Binder variants against a ricin-type beta-trefoil lectin domain protein

The target was a ricin-type beta-trefoil lectin domain protein from Streptomyces.

Target sequence: MSDGAAAASGPGPSRSARIFVSRATGACLDHSLDQKLRTYACNGLSYQRWTVHRLPDGTHRLRNHATGACLDHGETGLRSVDCSASATQKWTFTTWPDDSVELRSAATAACLDDSVALGLRALPCTRTSRQKWG

Starting binder sequence: MRKLLKRIRARSRRTGILYVFDFYKLDDGYELIIESEDGEVEIIPLENEKQLRYIESLLDEVLNGPEYEILSVEEN

In silico complex, binder last:
């Protein structure tokens, strides 16, 4: 594996903006100060846009464009809060053959999960659409 | 092979939709099955008792929160 600059087909130094669409609900990962962290109907606004920053240890930090807050899962639950170097803000990405992404917390080993009944949560990792983001 | 441990019936205050939350013991592990009166089904596999207790605690928080009215709880 070549880790030099200009690796052709893999992700390079990684700062990219994207949305995260739940394969289970069709809703987008969303953060605003008044509605808090949730999934919500995809609308193209900055509340649903996230900068994915690849960290030196290979995990990722996700920073919301509208609020500047980072996705965080620790003992106080799933939330978006001021960005820090905390392990609670580190996420391991796994890409499945259908190009969906699993986001697993480095701190808790739980996966980002969206369901019709429960809403946005961090739950034990499965291979179901609730934990697949596109 | 699958044994029902607990069934919770609850109604969403936002939508009025009735949900049934069933916890099952499997030969190796557990699962939570969530079924809506509209026929939608969500399955949450659970590998061990630690995951079961975590999900039970989370579900208790959600269903006793403002978005649900618990209608019944049945335990085996």
């Amino acid at each position: 594996m070549s880790d030099g600059a200009a690796a052709a087909s893999g992700p390079g130094p990684s700062r990219s903006a994207r949305i995260f669409v739940s394969r289970a609900t069709g809703a987008c990962l969303d953060h605003s100060l008044d509605q808090k962290l949730r999934t919500y109907a995809c609308n193209g606004l900055s509340y649903q846009r996230w900068t994915v920053h690849r960290l030196p240890d290979g995990t990722h930090r996700l920073r919301n464009h509208a609020t500047g807050a980072c996705l965080d899962h620790g003992e106080t639950g799933l939330r978006s809060v001021d960005c820090s170097a905390s392990a609670t803000q580190k996420w391991t990405f796994t890409t499945w053959p259908d190009d969906s992404v699993e986001l697993r917390s480095a701190a808790t080993a739980a996966c980002l999960d969206d369901s019709v009944a429960l809403g946005l949560r961090a739950l034990p990792c499965t291979r179901t659409s609730r934990q697949k983001w596109g | 092979m699958r044994k029902l441990l607990k069934r919770i019936r609850a109604r969403s205050r936002r939508t009025g939709i009735l949900y049934v939350f069933d916890f099952y013991k499997l030969d190796d592990g557990y699962e939570l099955i969530i079924e809506s009166e509209d026929g939608e089904v969500e399955i949450i596999p659970l590998e061990n008792e630690k995951q079961l207790r975590y999900i039970e605690s989370l579900l208790d928080e959600v269903l006793n929160g403002p978005e649900y009215e618990i209608l019944s709880v049945e335990e085996n």

All structures were computed models of the binder with its target, and all binding outcomes were predictions drawn from them, not measurements.

1. The first candidate changed binder Ile43 to Asp and Ile44 to Trp, both in strand 4, and predicted affinity stayed about the same. Asp43 kept the backbone hydrogen bond to target Arg130, which needs no particular side chain. Ile44 had rested against target Leu123, while the larger Trp also reached Ser115, Leu118 and Arg130. Nearby, binder Leu59 gained contact with target Leu118 as binder Ile34 lost it. The broader contact brought no net benefit, and the starting design remained the running best.

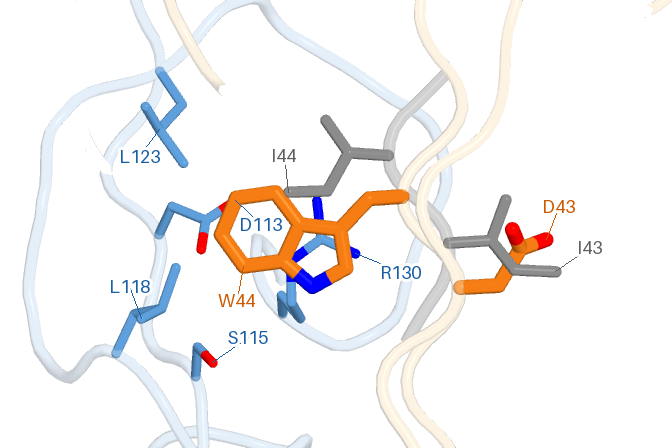
Ile43 to Asp and Ile44 to Trp, with old side chains in gray, new ones in orange, and target Asp113, Ser115, Leu118, Leu123 and Arg130 in blue. Only one of the repeated predictions is pictured each time, with dashes for its possible hydrogen bonds; the text follows the consensus of the predictions, so the two can differ.

2. Mutating Leu59 to Val in helix 1 was predicted to boost binding. Leu had only grazed target Leu118, whereas the shorter Val packed against it, as did binder Val62. Binder Glu42 also gained a hydrogen bond to the backbone of target Ala117. The smaller side chain may have let the helix settle closer to this target loop. The mutation was carried forward.

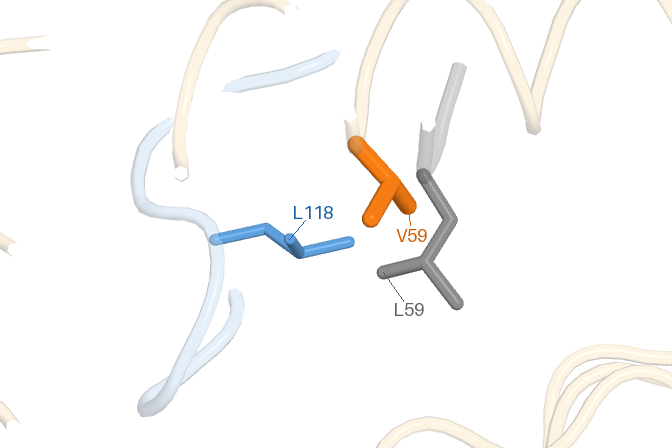
Leu59 to Val beside target Leu118.

3. With Ile34 to Phe in strand 3, predicted affinity was lower than for the running best. Both side chains contacted target Ala117 and Leu118. However, binder Glu42 lost its hydrogen bonds to target Ser115 and the Val116 backbone, and formed a salt bridge with Arg130 instead. The bulky ring probably shifted the loop relative to Glu42.

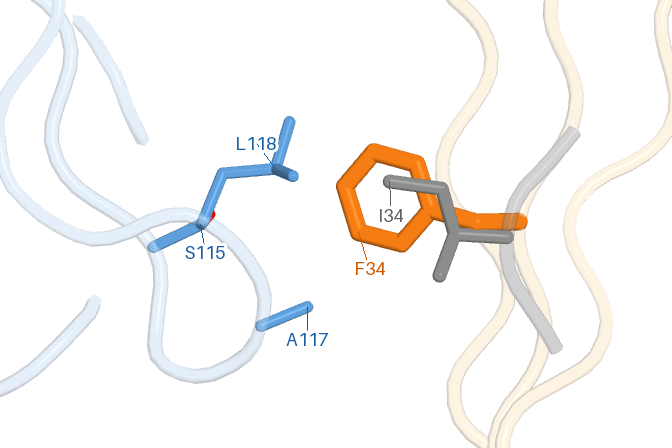
Ile34 to Phe with target Ser115, Ala117 and Leu118.

4. Tyr68 to Glu, in strand 5, was predicted to be severely damaging. Tyr had hydrogen-bonded to the backbone of target Ala117, a bond that the shorter, charged Glu may have been unable to reproduce. The candidate could not be placed reliably on the target, so its contacts were unknown.

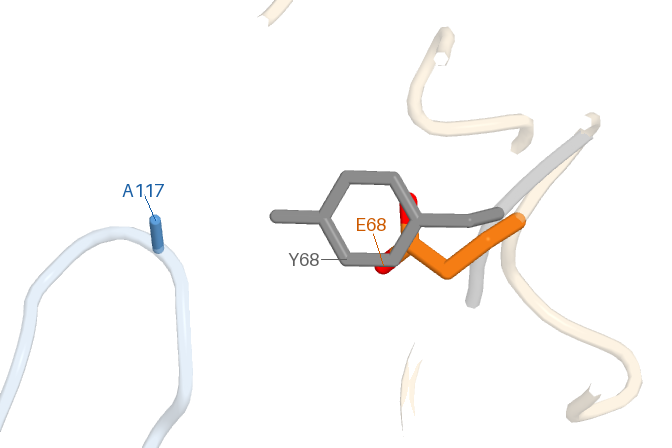
Tyr68 to Glu, laid onto the earlier design's pose, near target Ala117.

5. Changing Ile34 to Leu sharply decreased predicted affinity. Ile had lain against target Ala117 and Leu118, and the Leu candidate gave no trustworthy complex. Since Phe had also fared poorly, hydrophobicity alone seemed insufficient here, and the beta-branched shape of Ile may have suited both the strand and the loop it faced.

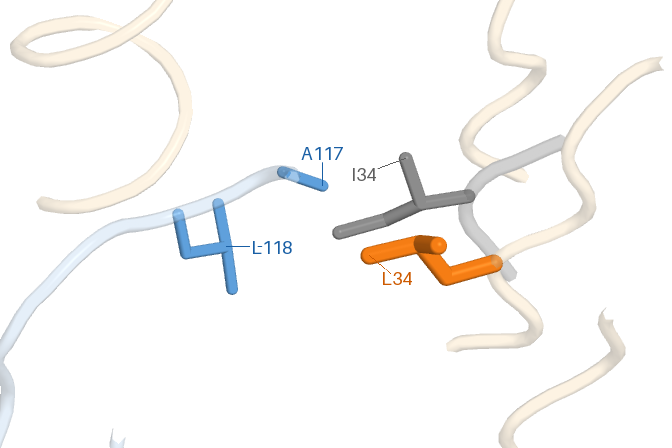
Ile34 to Leu with target Ala117 and Leu118.

6. A candidate combining Glu42 to Trp and Pro45 to Ser, both in strand 4, was far inferior by the score. Glu42 had hydrogen-bonded to target Ser115 and the backbone of Val116 and Ala117, while Pro45 had contacted target Thr126. No dependable binding mode emerged. Trp cannot accept hydrogen bonds as a carboxylate does, a plausible cause, but the two mutations were not separated.

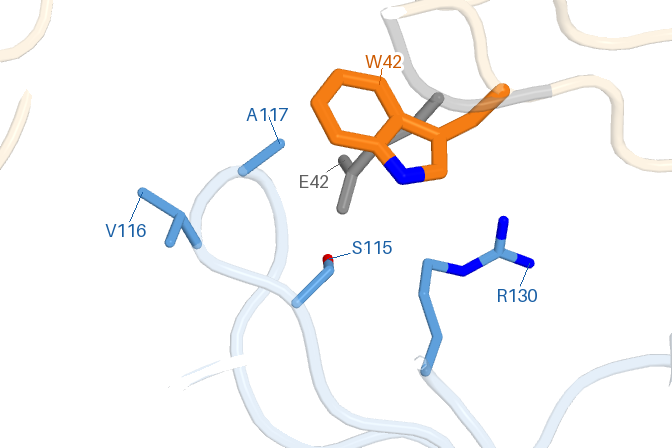
Glu42 to Trp with target Ser115, Val116, Ala117 and Arg130.

7. Val62 to Arg, in helix 1, was predicted to diminish binding. Arg preserved Val's contact with target Leu118 and added a hydrogen bond to the Ala117 backbone. Binder Glu42, though, lost its bonds to the backbone of target Val116 and Ala117, suggesting that the long cationic side chain disturbed a more valuable interaction than it supplied.

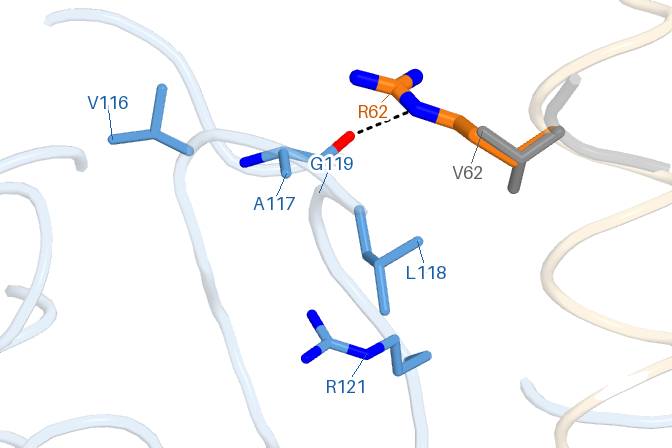
Val62 to Arg with target Val116, Ala117, Leu118, Gly119 and Arg121.

8. Predicted affinity was much lower after Ile55 to Phe in helix 1. Ile had made only marginal contact with target Leu123 in the running best, and the new candidate's placement was uncertain. So slight a contact hardly explained the drop, although the ring may have been too large for the space between helix and target.

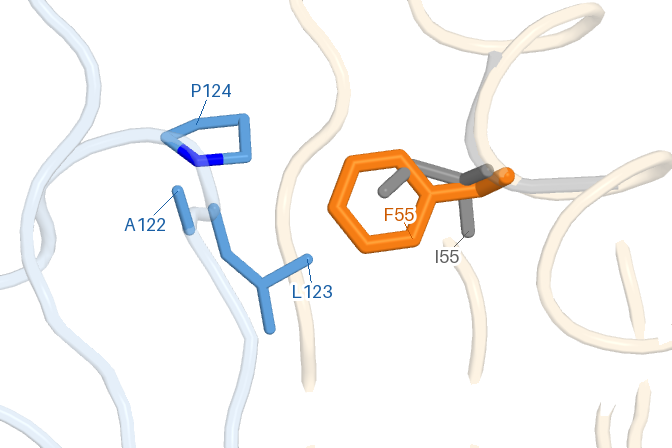
Ile55 to Phe, superimposed on the earlier design's pose, with target Ala122, Leu123 and Pro124.

9. Predicted affinity was much higher after Glu40 to Asn in strand 4. Both side chains merely brushed target Val116, so the contacts did not explain the gain. Removing a negative charge near binder Glu42 was one possible contribution. This candidate became the running best.

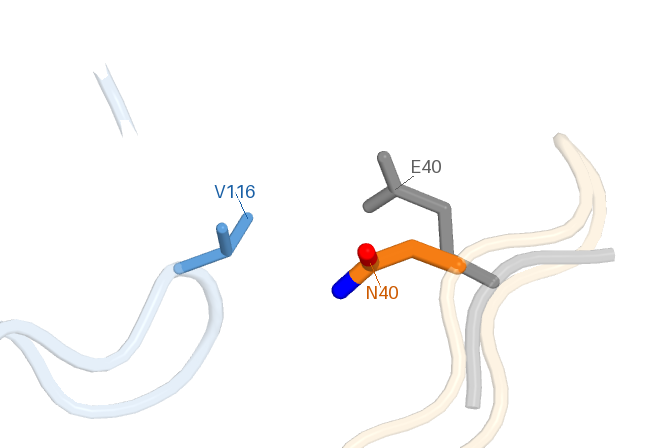
Glu40 to Asn near target Val116.

10. Leu58 to Asp, in helix 1, was predicted to be damaging. Leu had packed against target Leu118 and Arg121. Asp kept only the Arg121 contact, where it added a salt bridge. That ion pair may not have repaid the cost of stripping water from a carboxylate beside a hydrophobic patch, and Asp also tends to destabilize helices.

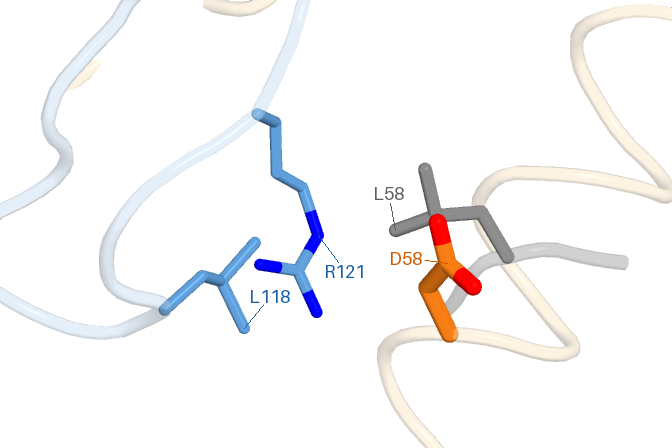
Leu58 to Asp with target Leu118 and Arg121.

11. The Pro45 to Met candidate was inferior to the running best by the score. Pro had sat against target Thr126, whereas Met left it and only skimmed Pro124. A new contact between binder Gln51 and target Pro124 did not compensate. The compact, rigid ring probably fitted this spot better than a flexible chain.

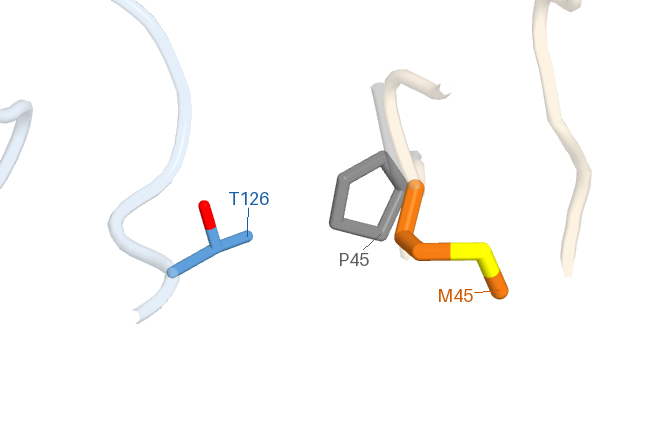
Pro45 to Met beside target Thr126.

12. Together, Ile55 to Val and Leu58 to Ile in helix 1 were predicted to be advantageous. Val55 packed against target Pro124, replacing a glancing contact with Leu123, and Ile58 stayed on target Arg121 while giving up Leu118. Binder Gln51 also met target Pro124, and binder Tyr54 gained a hydrogen bond to the backbone of target Ala122. The helix seemed to fit better along this stretch, though neither mutation could be credited alone. Both were carried forward.

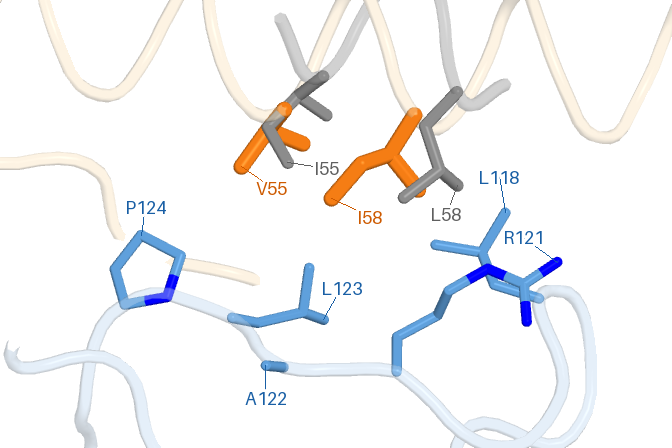
Ile55 to Val and Leu58 to Ile with target Leu118, Arg121, Ala122, Leu123 and Pro124.

13. Glu42 to Lys was predicted to diminish binding greatly. Glu had hydrogen-bonded to target Ser115 and the backbone of Val116 and Ala117, and had also lain against Arg130. The Lys candidate had no reliable pose. Reversing the charge removed a hydrogen-bond acceptor and probably introduced repulsion from target Arg130.

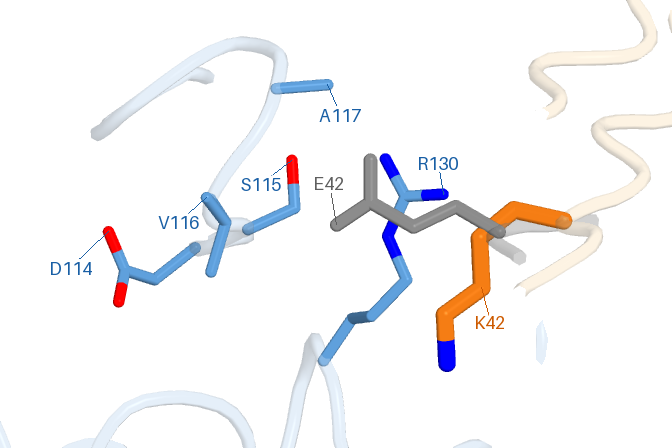
Glu42 to Lys with target Asp114, Ser115, Val116, Ala117 and Arg130.

14. When Tyr68 was mutated to Met, predicted affinity decreased. The hydrogen bond to the backbone of target Ala117 disappeared, and Met found no lasting contact. Binder Val59 also lost target Leu118, although binder Glu61 gained a salt bridge with target Arg121. Along with the Glu variant, this suggested that the position needed the reach and hydroxyl group of Tyr.

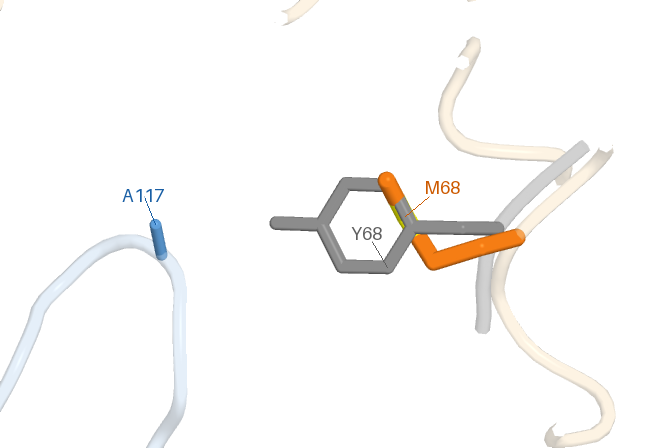
Tyr68 to Met near target Ala117.

15. Arg2 to Lys in a loop, paired with Val20 to Thr in strand 2, was predicted to be tolerated, with little change either way. Neither position engaged the target consistently before or after mutation. The running best was kept.

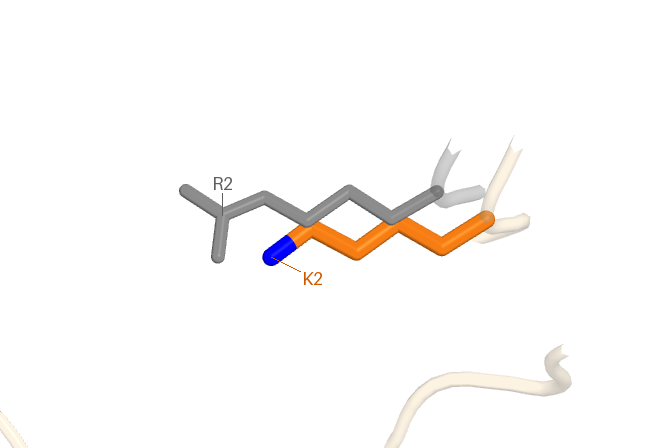
Arg2 to Lys, with no target residue close enough to be drawn.

16. Val62 to Ala left predicted affinity essentially unchanged. Val's packing against target Leu118 gave way to faint contacts with Leu118 and Arg121, and binder Glu61 formed a salt bridge with target Arg121. Either that packing mattered little or the salt bridge offset its loss. The mutation was not retained.

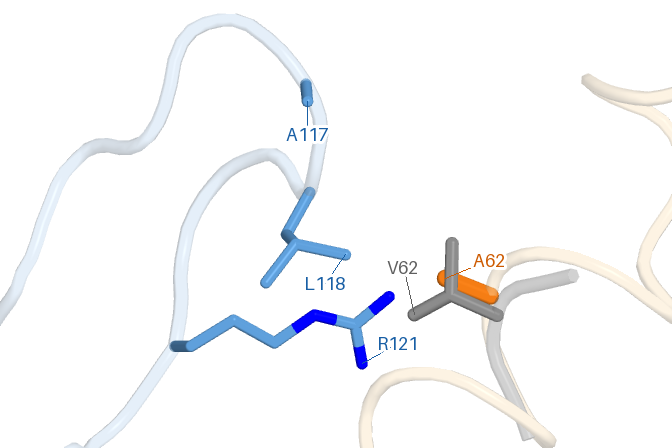
Val62 to Ala with target Ala117, Leu118 and Arg121.

17. Asn76 to Gln, at the binder's C-terminus, was about level with the running best by the score. Neither amide side chain held a steady contact with the target, consistent with a neutral change, and Asn was kept.

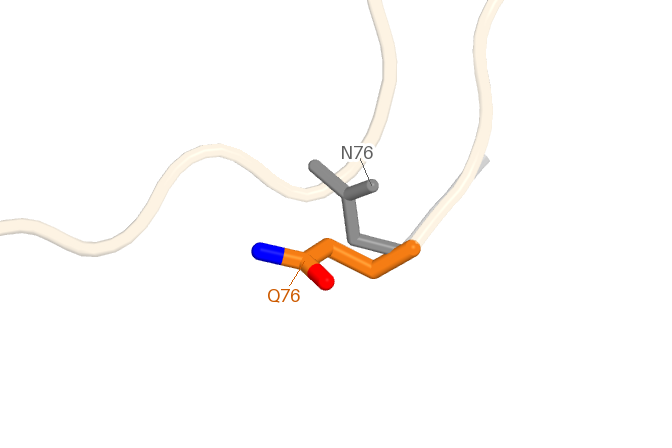
Asn76 to Gln, with no target residue near enough to be shown.

18. Leu46 to Tyr, in strand 4, was predicted to be tolerated but offered no clear gain. Leu had scarcely reached target Pro124, whereas Tyr packed against it. Aromatic rings often pair well with proline, but this added contact apparently contributed little, and the running best stood.

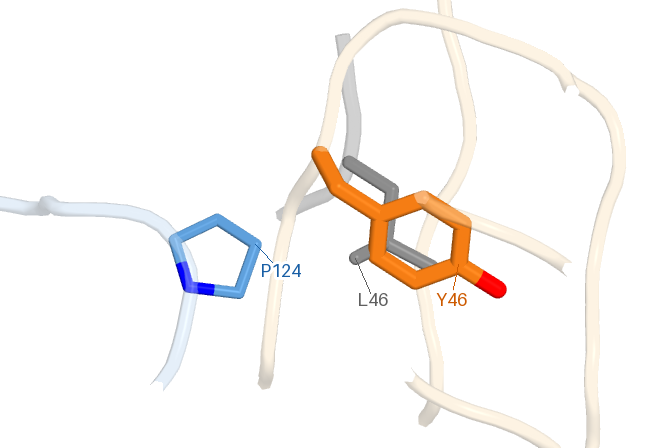
Leu46 to Tyr beside target Pro124.

19. Combining Tyr19 to Phe in strand 2 with Glu42 to Lys steeply decreased predicted affinity. Phe19 kept Tyr's contact with target Ala117. Lys42 formed a salt bridge with target Asp113, but lost Glu's hydrogen bonds to the loop and sat close to the like-charged Arg130. Binder Ile43, Pro45 and Val59 also lost their respective contacts with target Arg130, Thr126 and Leu118. Lys42 alone had caused a large drop in candidate 13, so it could account for this result, leaving the effect of Phe19 unresolved.

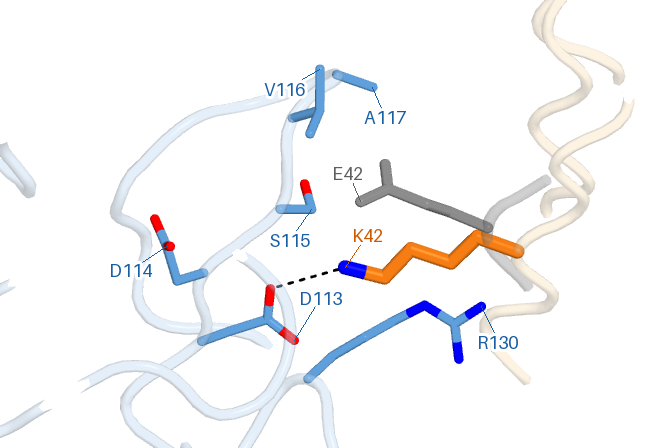
Glu42 to Lys with target Asp113, Asp114, Ser115, Val116, Ala117 and Arg130.

The best design overall was candidate 12, which carried Glu40 to Asn, Ile55 to Val, Leu58 to Ile and Leu59 to Val. Its predicted affinity was far higher than that of the starting design, and its interface was modeled with confidence.

Final binder sequence: MRKLLKRIRARSRRTGILYVFDFYKLDDGYELIIESEDGNVEIIPLENEKQLRYVESIVDEVLNGPEYEILSVEEN

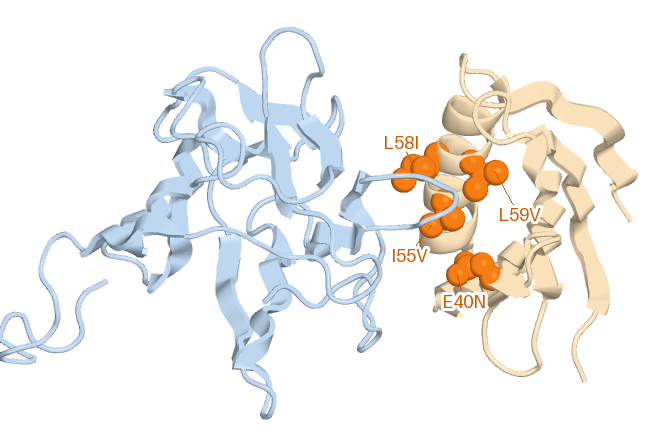
The whole final complex, with the target in pale blue, the binder in pale orange and side chains that differ from the start as orange spheres.

The predictions favored a binder that gripped the target loop from Ser115 to Leu118 with both hydrogen bonds and closely fitted nonpolar groups. Binder Glu42 and Tyr68 supplied the hydrogen bonds, largely to the loop's backbone. Binder Tyr19, Phe21 and the beta-branched Ile34 surrounded target Ala117, while binder Ile34, Val59 and Val62 covered target Leu118, with Ala also acceptable at position 62. Along target Arg121 to Pro124, the preferred helix carried the compact hydrophobic pair Val55 and Ile58, with binder Tyr54 hydrogen-bonding to target His73 and the Ala122 backbone. In strand 4, the models favored Pro45 against target Thr126, kept a backbone bond from position 43 to target Arg130, and strongly preferred Asn to Glu at position 40 for reasons the contacts did not reveal.

The predictions disfavored replacing binder Glu42 or Tyr68, placing Phe at 34 or 55, using Leu at 34 or Met at 45, and introducing charge as Asp58 or Arg62. Added contacts or salt bridges did not by themselves raise predicted affinity, and every candidate that lost the hydrogen bonds between binder Glu42 and the target loop's backbone fared worse.